Side-chain preferences of a minibinder against a DUF4437 protein

The surface covered by the binder consists largely of loops, together with a stretch of strand and a short helical turn, and it mixes hydrophobic side chains with polar groups and exposed backbone. It belongs to a DUF4437 domain-containing protein from Betaproteobacteria. The binder is a helical miniprotein of 82 residues.

Target sequence: MKPQCPALAILVALIASPLWADDAVFLNPGQLIWQAAPPTLPKGAKLAVLRGDPAKSGPFTIRLSVPAGYKVPPHRHSRAESVTVISGSFHLGLGDRIDKAKAHELKAGGYRYLPAEVHHYAVARTRGVIQIEGEGPFDIHYLDPADKPEGK

Starting design: GMPELNVTRREARRFARLLRRLERAQRRHGFRSRAFRRAARRLARHMRSLGIEATDAAITEAPEYFLRVLEINAPWMAPYLR

Computed backbone of the complex, before any changes:
Amino acid sequence: MKPQCPALAILVALIASPLWADDAVFLNPGQLIWQAAPPTLPKGAKLAVLRGDPAKSGPFTIRLSVPAGYKVPPHRHSRAESVTVISGSFHLGLGDRIDKAKAHELKAGGYRYLPAEVHHYAVARTRGVIQIEGEGPFDIHYLDPADKPEGK
Amino acid sequence: GMPELNVTRREARRFARLLRRLERAQRRHGFRSRAFRRAARRLARHMRSLGIEATDAAITEAPEYFLRVLEINAPWMAPYLR
């Protein structure tokens, strides 16, 4: 990677603490920076990065903010992931088809860990926020190619 | 990588100018000054117009985090910071 521009490097030098160079992170919710989630996720999600970079190797922490009714169809990841529900209520389930009757309903404070390659899905019952932690790169492979959200 | 936002040259130049004003405010008046908070609000407002939902709190209370997120979400800035 090429060095940062001089203006950005100067700002880092004037703000930076040597202790923060060791990747300690302290955040309250109002400090998070949100933007539209990548097109690999269905439209309507916003993503905030808390730590690391989900596109690269290495540990990451992100949050997704989604509207009520938001669905991530059955899919898998190449790596294990941990999910914590920060707010709202979600149906989180295993398998190749969405079946809310067999899904686990998790509310704020709820937690789910999945090993690599486990087929799963998510449905937001309410507007909500989940936190995802794992080792990057964070990928998503839909079981049904017709479920891929991008392409338009 | 994270998807890059599609920005015009004018939008990127304004972002760079607002960053330089923020740096200048910090250097002249410090992180706790009204001048720095005002510069942070202007930068955050411009970021929101580009689809990056930031508050001045991210800049004033978590500046190292703010700069890390810029590296991830606004890599397009590098050519425009001169």
């Amino acid at each position: 990677m090429k060095p940062q521009c001089p203006a950005l490097a100067i700002l880092v030098a004037l703000i930076a603490s040597p202790l923060w160079a060791d990747d300690a992170v302290f955040l309250n919710p109002g400090q998070l920076i949100w933007q539209a989630a990548p097109p690999t996720l269905p439209k309507g999600a916003k993503l905030a990065v808390l730590r690391g970079d989900p596109a690269k190797s290495g540990p990451f922490t992100i949050r997704l903010s989604v509207p009520a009714g938001y669905k991530v169809p059955p899919h898998r990841h190449s790596r294990a992931e941990s999910v914590t529900v920060i707010s709202g209520s979600f149906h989180l389930g295993l398998g190749d088809r969405i079946d809310k009757a067999k899904a686990h309903e998790l509310k704020a404070g709820g937690y789910r860990y999945l090993p690599a390659e486990v087929h799963h899905y998510a449905v937001a019952r309410t507007r909500g926020v989940i936190q995802i932690e794992g080792e990057g790169p964070f990928d998503i492979h839909y079981l049904d190619p017709a479920d891929k959200p991008e392409g338009k | 990588g994270m998807p890059e936002l599609n920005v015009t040259r004018r939008e990127a130049r304004r972002f760079a100018r607002l960053l330089r004003r923020l740096e200048r405010a910090q250097r002249r008046h410090g992180f706790r000054s009204r001048a720095f908070r005002r510069a942070a609000r202007r930068l955050a407002r411009h970021m929101r117009s580009l689809g990056i939902e930031a508050t001045d709190a991210a800049i004033t209370e978590a500046p190292e985090y703010f700069l890390r997120v810029l590296e991830i979400n606004a890599p397009w800035m590098a050519p425009y910071l001169r």

All structures and binding effects here are model predictions, and experiments might show otherwise. Each step ranks a variant against the reference, the best design so far, whose edits are carried forward. Edited residues always belong to the binder.

1. The first step pairs F31V, in a loop lying against target L14, with P63F, where helix 4 rests on target W20. Incorporating both is predicted to reduce affinity sharply, and the starting design remains the reference. The variant cannot be placed reliably on the target, so its contacts are unknown. Replacing proline with a bulky ring may disturb the start of the helix, but the two edits cannot be separated.

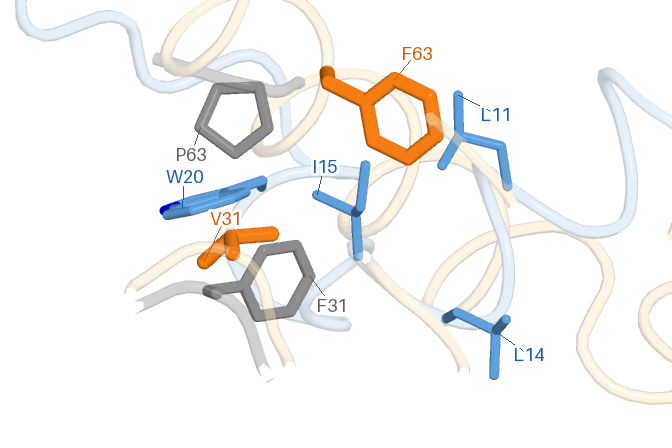
P63F and F31V, laid onto the earlier design's pose near target L11, L14, I15 and W20, with old side chains gray, new ones orange and target residues blue. Dashes in these pictures mark polar contacts in a single prediction; the text counts only contacts that most of the models share.

2. N73Q lengthens a helix 4 side chain that touches and hydrogen-bonds to target Q35. Once it is made, the binder is expected to grip about as tightly as the reference, which stands. Glutamine keeps both interactions, probably because it offers the same amide group.

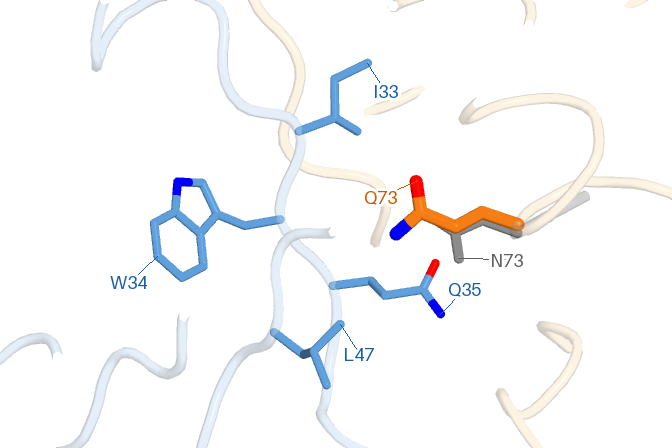
N73Q beside target I33, W34, Q35 and L47.

3. What is modeled next is E23W, at a helix 1 glutamate lying against target I10. It appears to impair binding and is dropped. Tryptophan still meets I10, but the binder shifts, and its M2, F31 and E64 lose target L47, L14 and W20, respectively. The large ring may be hard to accommodate without a less favorable placement.

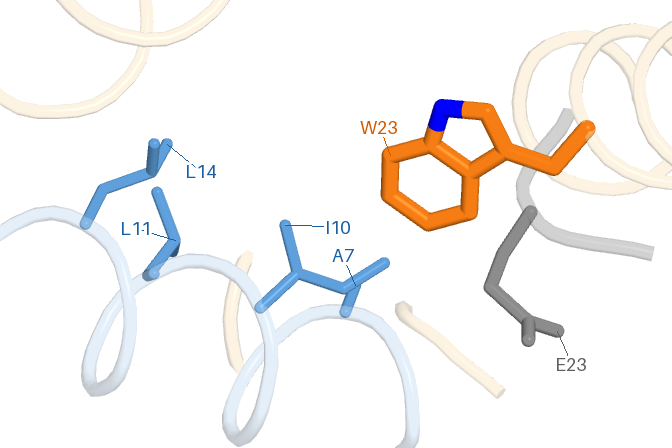
E23W with target A7, I10, L11 and L14.

4. E53N alters a loop residue that pairs its backbone with target W34, lies against W34 and K46, and forms a salt bridge with that lysine. Alongside it, R68K alters a helix 4 residue that grazes target W20. In the prediction, the pair seems to diminish affinity, and neither is kept. N53 retains the W34 interactions but loses K46, while K68 has no lasting partner. Losing K46 could matter in this background, although the arginine replacement could also be responsible.

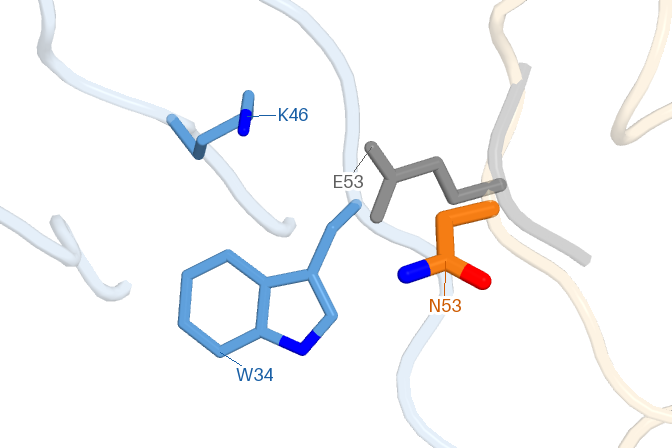
E53N with target W34 and K46.

5. E23M returns to the helix 1 glutamate beside target I10. If the binder undergoes this edit, its complex is predicted to form about as readily, so the reference stays. Methionine finds no stable contact, and the binder moves. Its F66 and V69 gain target I33 and V49, while its M2, P3 and F31 leave target L47, P38 and L14. These gains and losses plausibly offset one another.

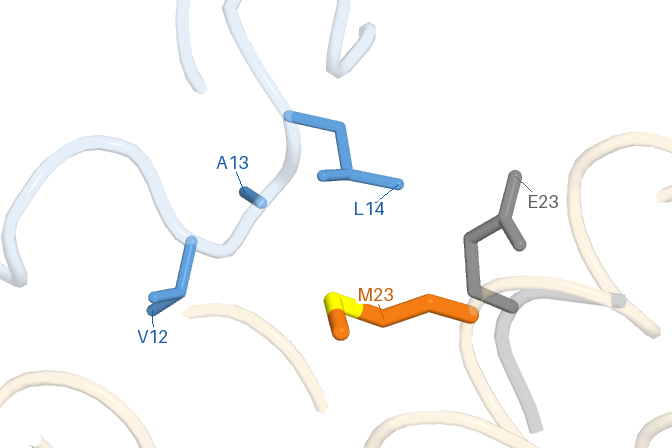
E23M near target V12, A13 and L14, with the old binder laid onto the new pose.

6. P75R replaces a helix 4 proline that has no persistent contact with the target. Incorporating it is predicted to boost affinity greatly, and the variant becomes the reference. R75 forms a salt bridge with target D53 and lies against target K56, despite their like charges. The binder repositions: its P3, I52 and F66 gain target A55, Q35 and I33, while its E23, F31 and A54 lose their packing against target I10, L14 and I33. The new charge pair is a likely contributor, and removing proline may also steady the helix.

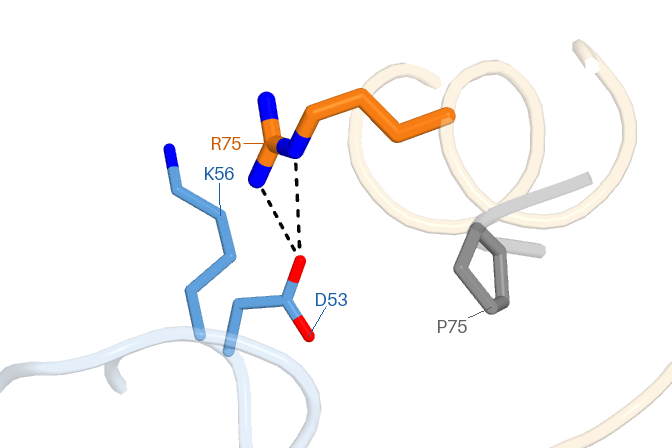
P75R with target D53 and K56, the old binder being laid onto the new pose.

7. P3F changes a residue in the N-terminal loop that now touches target A55. Once it is made, the binder is expected to grip more tightly than the reference, and the edit is carried forward. F3 contacts target P38, L47, P54, A55 and F138, suggesting that the ring covers a hydrophobic patch that proline cannot span. Binder M2 trades target P54 for L41, D139 and I140, and binder R75 no longer leans on target K56.

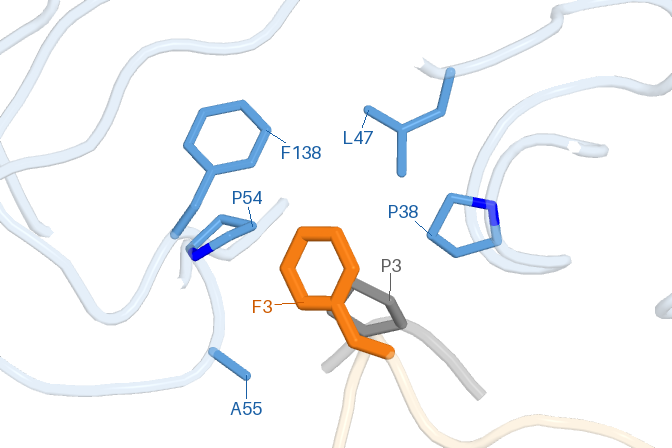
P3F among target P38, L47, P54, A55 and F138.

8. This step models I52F, at a loop residue resting on target Q35, with N73A, at the helix 4 amide bonded to the same glutamine. Together they appear to impair binding and are set aside. F52 reaches target I33 as well as Q35, whereas A73 disengages. Binder T55, A57 and I72 gain contacts with target G30, Q31 and V49. Crowding by the ring or the missing hydrogen bond might outweigh those gains, but neither cause is isolated.

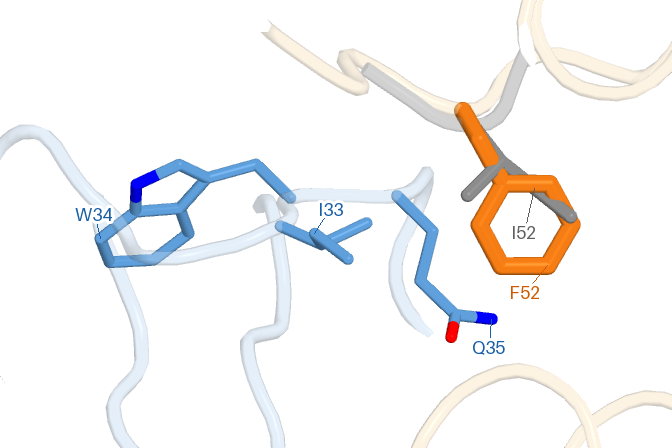
I52F near target I33, W34 and Q35, with the old binder laid onto the new pose.

9. E53R reverses the charge of the loop residue engaging target W34 and K46, and I72T alters a helix 4 residue against target D53. The combination seems to leave predicted affinity intact and is not retained. R53 keeps only its backbone bond to W34, and T72 still meets D53. Binder A54 and T55 gain target I33 and G30, while binder A58 moves from I33 to Q31. The K46 salt bridge thus looks dispensable here, which cautions against blaming its loss alone for step 4.

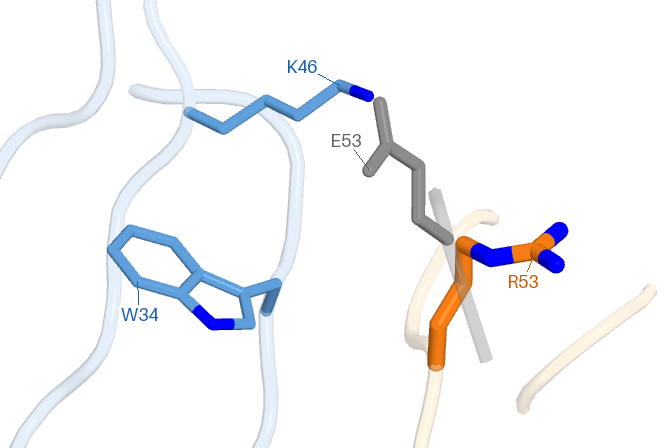
E53R with target W34 and K46.

10. A54V enlarges a loop residue that only brushes target I33. With this edit, the complex is computed to form about as readily, leaving the reference unchanged. Valine now sits against I33, but binder F66 loses that contact, so one may simply substitute for the other. Binder M2 exchanges target L41 for T40, and binder T55 and A58 gain target G30 and Q31.

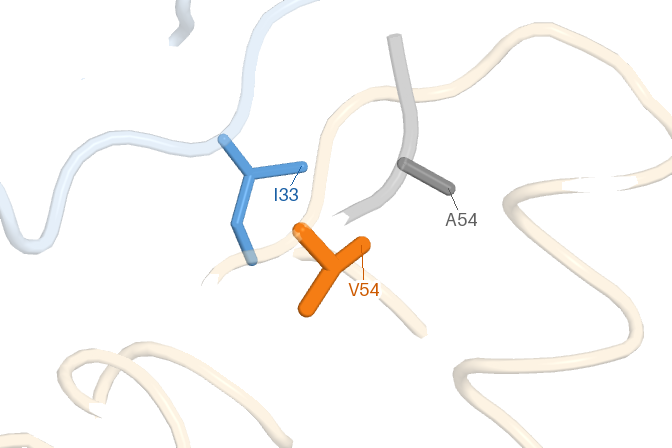
A54V beside target I33.

11. I72V shortens the helix 4 side chain lying against target D53. Incorporating it is not expected to alter affinity appreciably, and it is left out. Valine preserves the contact, so the extra carbon of isoleucine probably adds little.

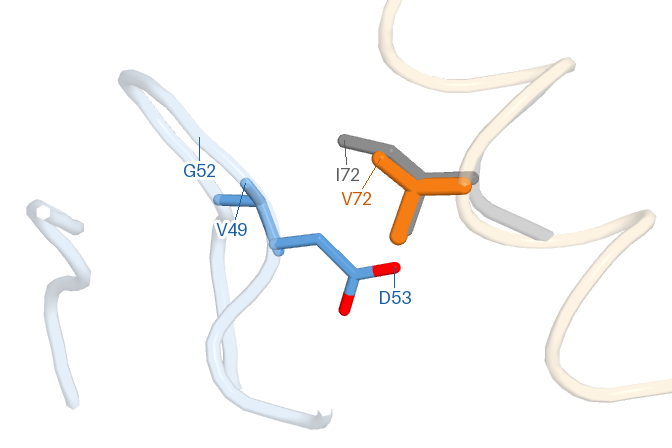
I72V with target V49, G52 and D53.

12. A54V, at the loop alanine skimming target I33, is now combined with L70A, at a helix 4 leucine without a regular target partner. Once both are made, the binder is predicted to grip more tightly, and this variant becomes the reference. V54 only skims I33, and A70 remains unengaged. Binder T55 gains a hydrogen bond to the backbone of target G30, while binder F66 loses target I33. Since A54V alone is neutral on the same reference, the benefit appears to require L70A, alone or with valine. The contacts do not explain it.

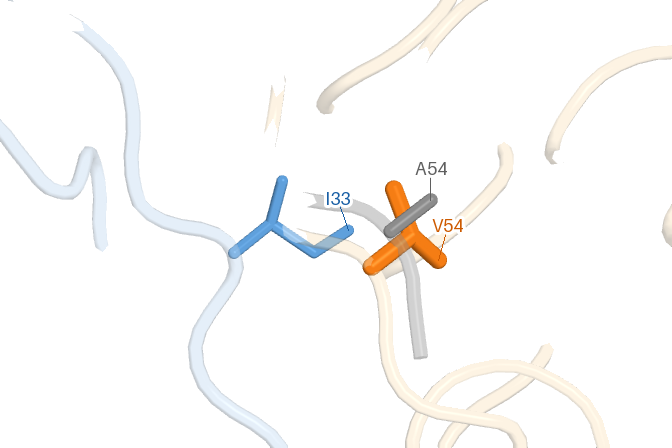
A54V next to target I33.

13. The edit modeled here is L5V, at an N-terminal loop residue in marginal contact with target Q35. It appears to leave binding unaffected and is not adopted. Valine is equally peripheral, which probably accounts for the tolerance.

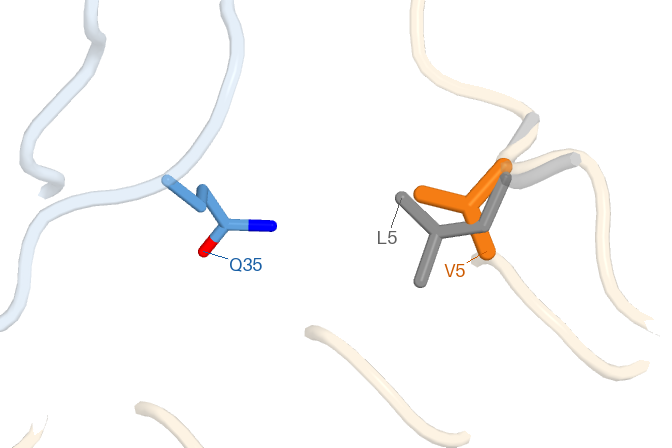
L5V near target Q35.

14. E71Q neutralizes a helix 4 glutamate that makes no sustained contact with the target. It seems to leave computed affinity intact, and the reference holds. Glutamine finds no partner either, suggesting that this charge matters little to the interface.

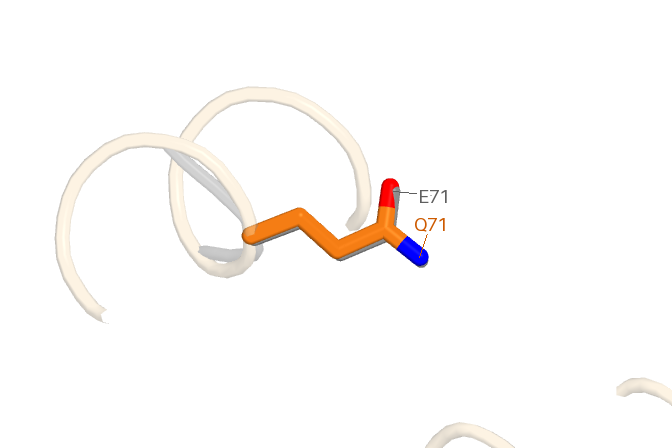
E71Q, with no target residue close enough to be drawn.

15. I72K and N73H change adjacent helix 4 residues, the first resting on target D53 and the second hydrogen-bonded to target Q35. If the binder undergoes both, its complex is predicted to form less readily, so they are discarded. K72 touches target V49, G52 and D53 and bonds to the G52 backbone, while H73 keeps the Q35 bond. Binder F66 gains target I33, and binder R68 forms a salt bridge with target D23. However, binder I52 loses Q35, and binder W76 leaves target L47 and V49 for D53. Drawing tryptophan off that hydrophobic strand may be the cost, though neither edit can be singled out.

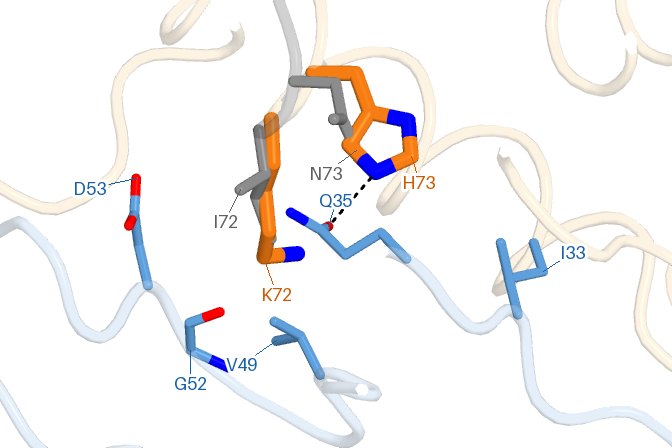
I72K and N73H with target I33, Q35, V49, G52 and D53.

16. F66L and N73T both lie in helix 4, where the phenylalanine grazes target I33 and the asparagine bonds to target Q35. Incorporating them is predicted to leave affinity much as it is, and the reference stays. L66 settles against I33, while T73 gives up the hydrogen bond. Binder R68 pairs with target D23, and binder R75 touches target K56. The Q35 bond is apparently either minor or replaceable by such gains.

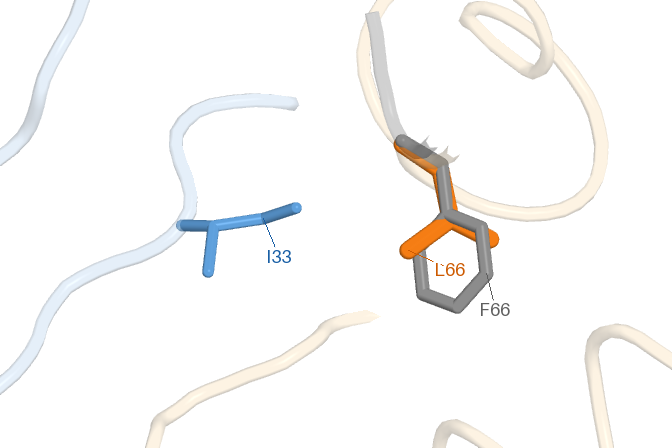
F66L beside target I33.

17. G51W puts a large ring on a loop glycine at the fringe of target W34 and Q35. Once it is made, the binder is expected to grip about as tightly as the reference, which is retained. Tryptophan makes only the same glancing contacts, so its bulk probably lies outside the interface.

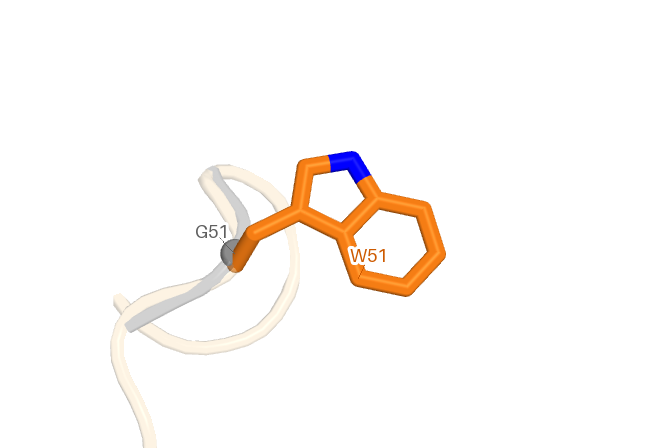
G51W, with no target residue near enough to be drawn.

18. A39L changes a helix 2 residue with no settled target contact, and A62N a loop residue against target Q31. Modeled together, they appear to leave binding unaffected and are not carried forward. L39 remains unengaged, while N62 keeps its packing and adds hydrogen bonds to Q31 and the backbone of target F26. Binder R68 gains a salt bridge with target D23, and binder E61 loses its packing against Q31. The new polar bonds may only repay the cost of displacing water.

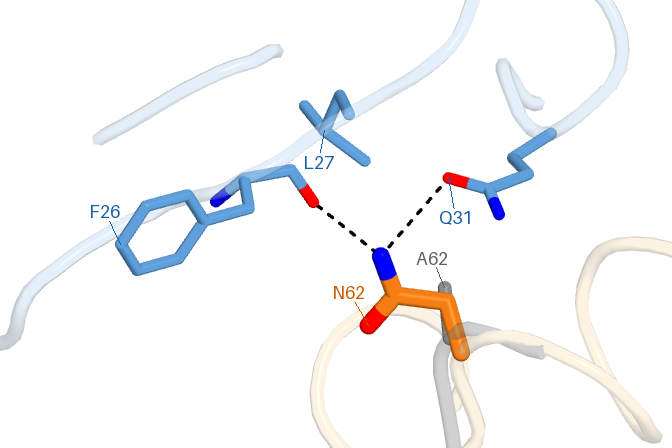
A62N with target F26, L27 and Q31.

The best design overall is that of step 12, carrying P3F, A54V, L70A and P75R. It is predicted to bind far better than the starting design, and its interface is modeled with confidence.

Final design: GMFELNVTRREARRFARLLRRLERAQRRHGFRSRAFRRAARRLARHMRSLGIEVTDAAITEAPEYFLRVAEINARWMAPYLR

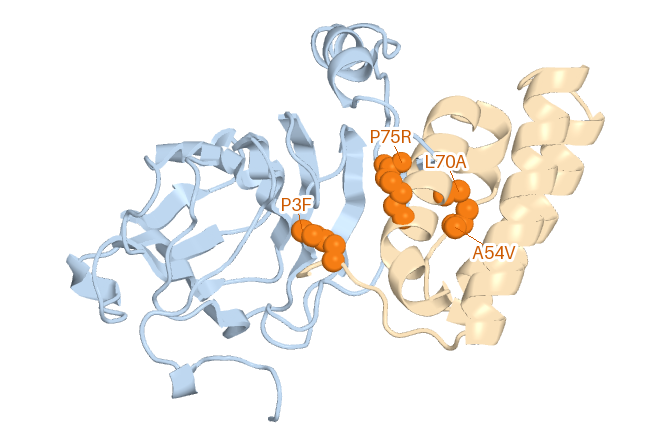
The whole final complex, with the target pale blue, the binder pale orange and side chains that differ from the start shown as orange spheres.

The predictions favor a binder with an aromatic ring at position 3, covering target P38, L47, P54, A55 and F138, and arginine in place of proline at position 75, opposite target D53. They also favor valine at 54 together with alanine at 70, for reasons the contacts leave open. Much of the remaining interface rests on large, mostly hydrophobic side chains that are never edited, so their importance is inferred from structure. Binder M2 lies against the target loops around P38 and F138, binder Y65 covers target L27, L32, I33 and L50 while bonding to the backbone, and binder W76 covers target L47, V49, P54 and A55. Binder A58 and V69 add packing against target I33.

Polar contacts come from the backbone pairing of binder position 53 with target W34, which persists in both replacements, and from binder T55, E61 and N73 bonding to target G30, Q31 and Q35. Position 73 tolerates glutamine, and a compact, branched side chain suffices at 72. The predictions disfavor tryptophan at 23 and the pairs F31V with P63F, E53N with R68K, I52F with N73A, and I72K with N73H. More broadly, they give little reason to add bulk at the rim, or to add hydrogen bonds at the expense of existing hydrophobic packing.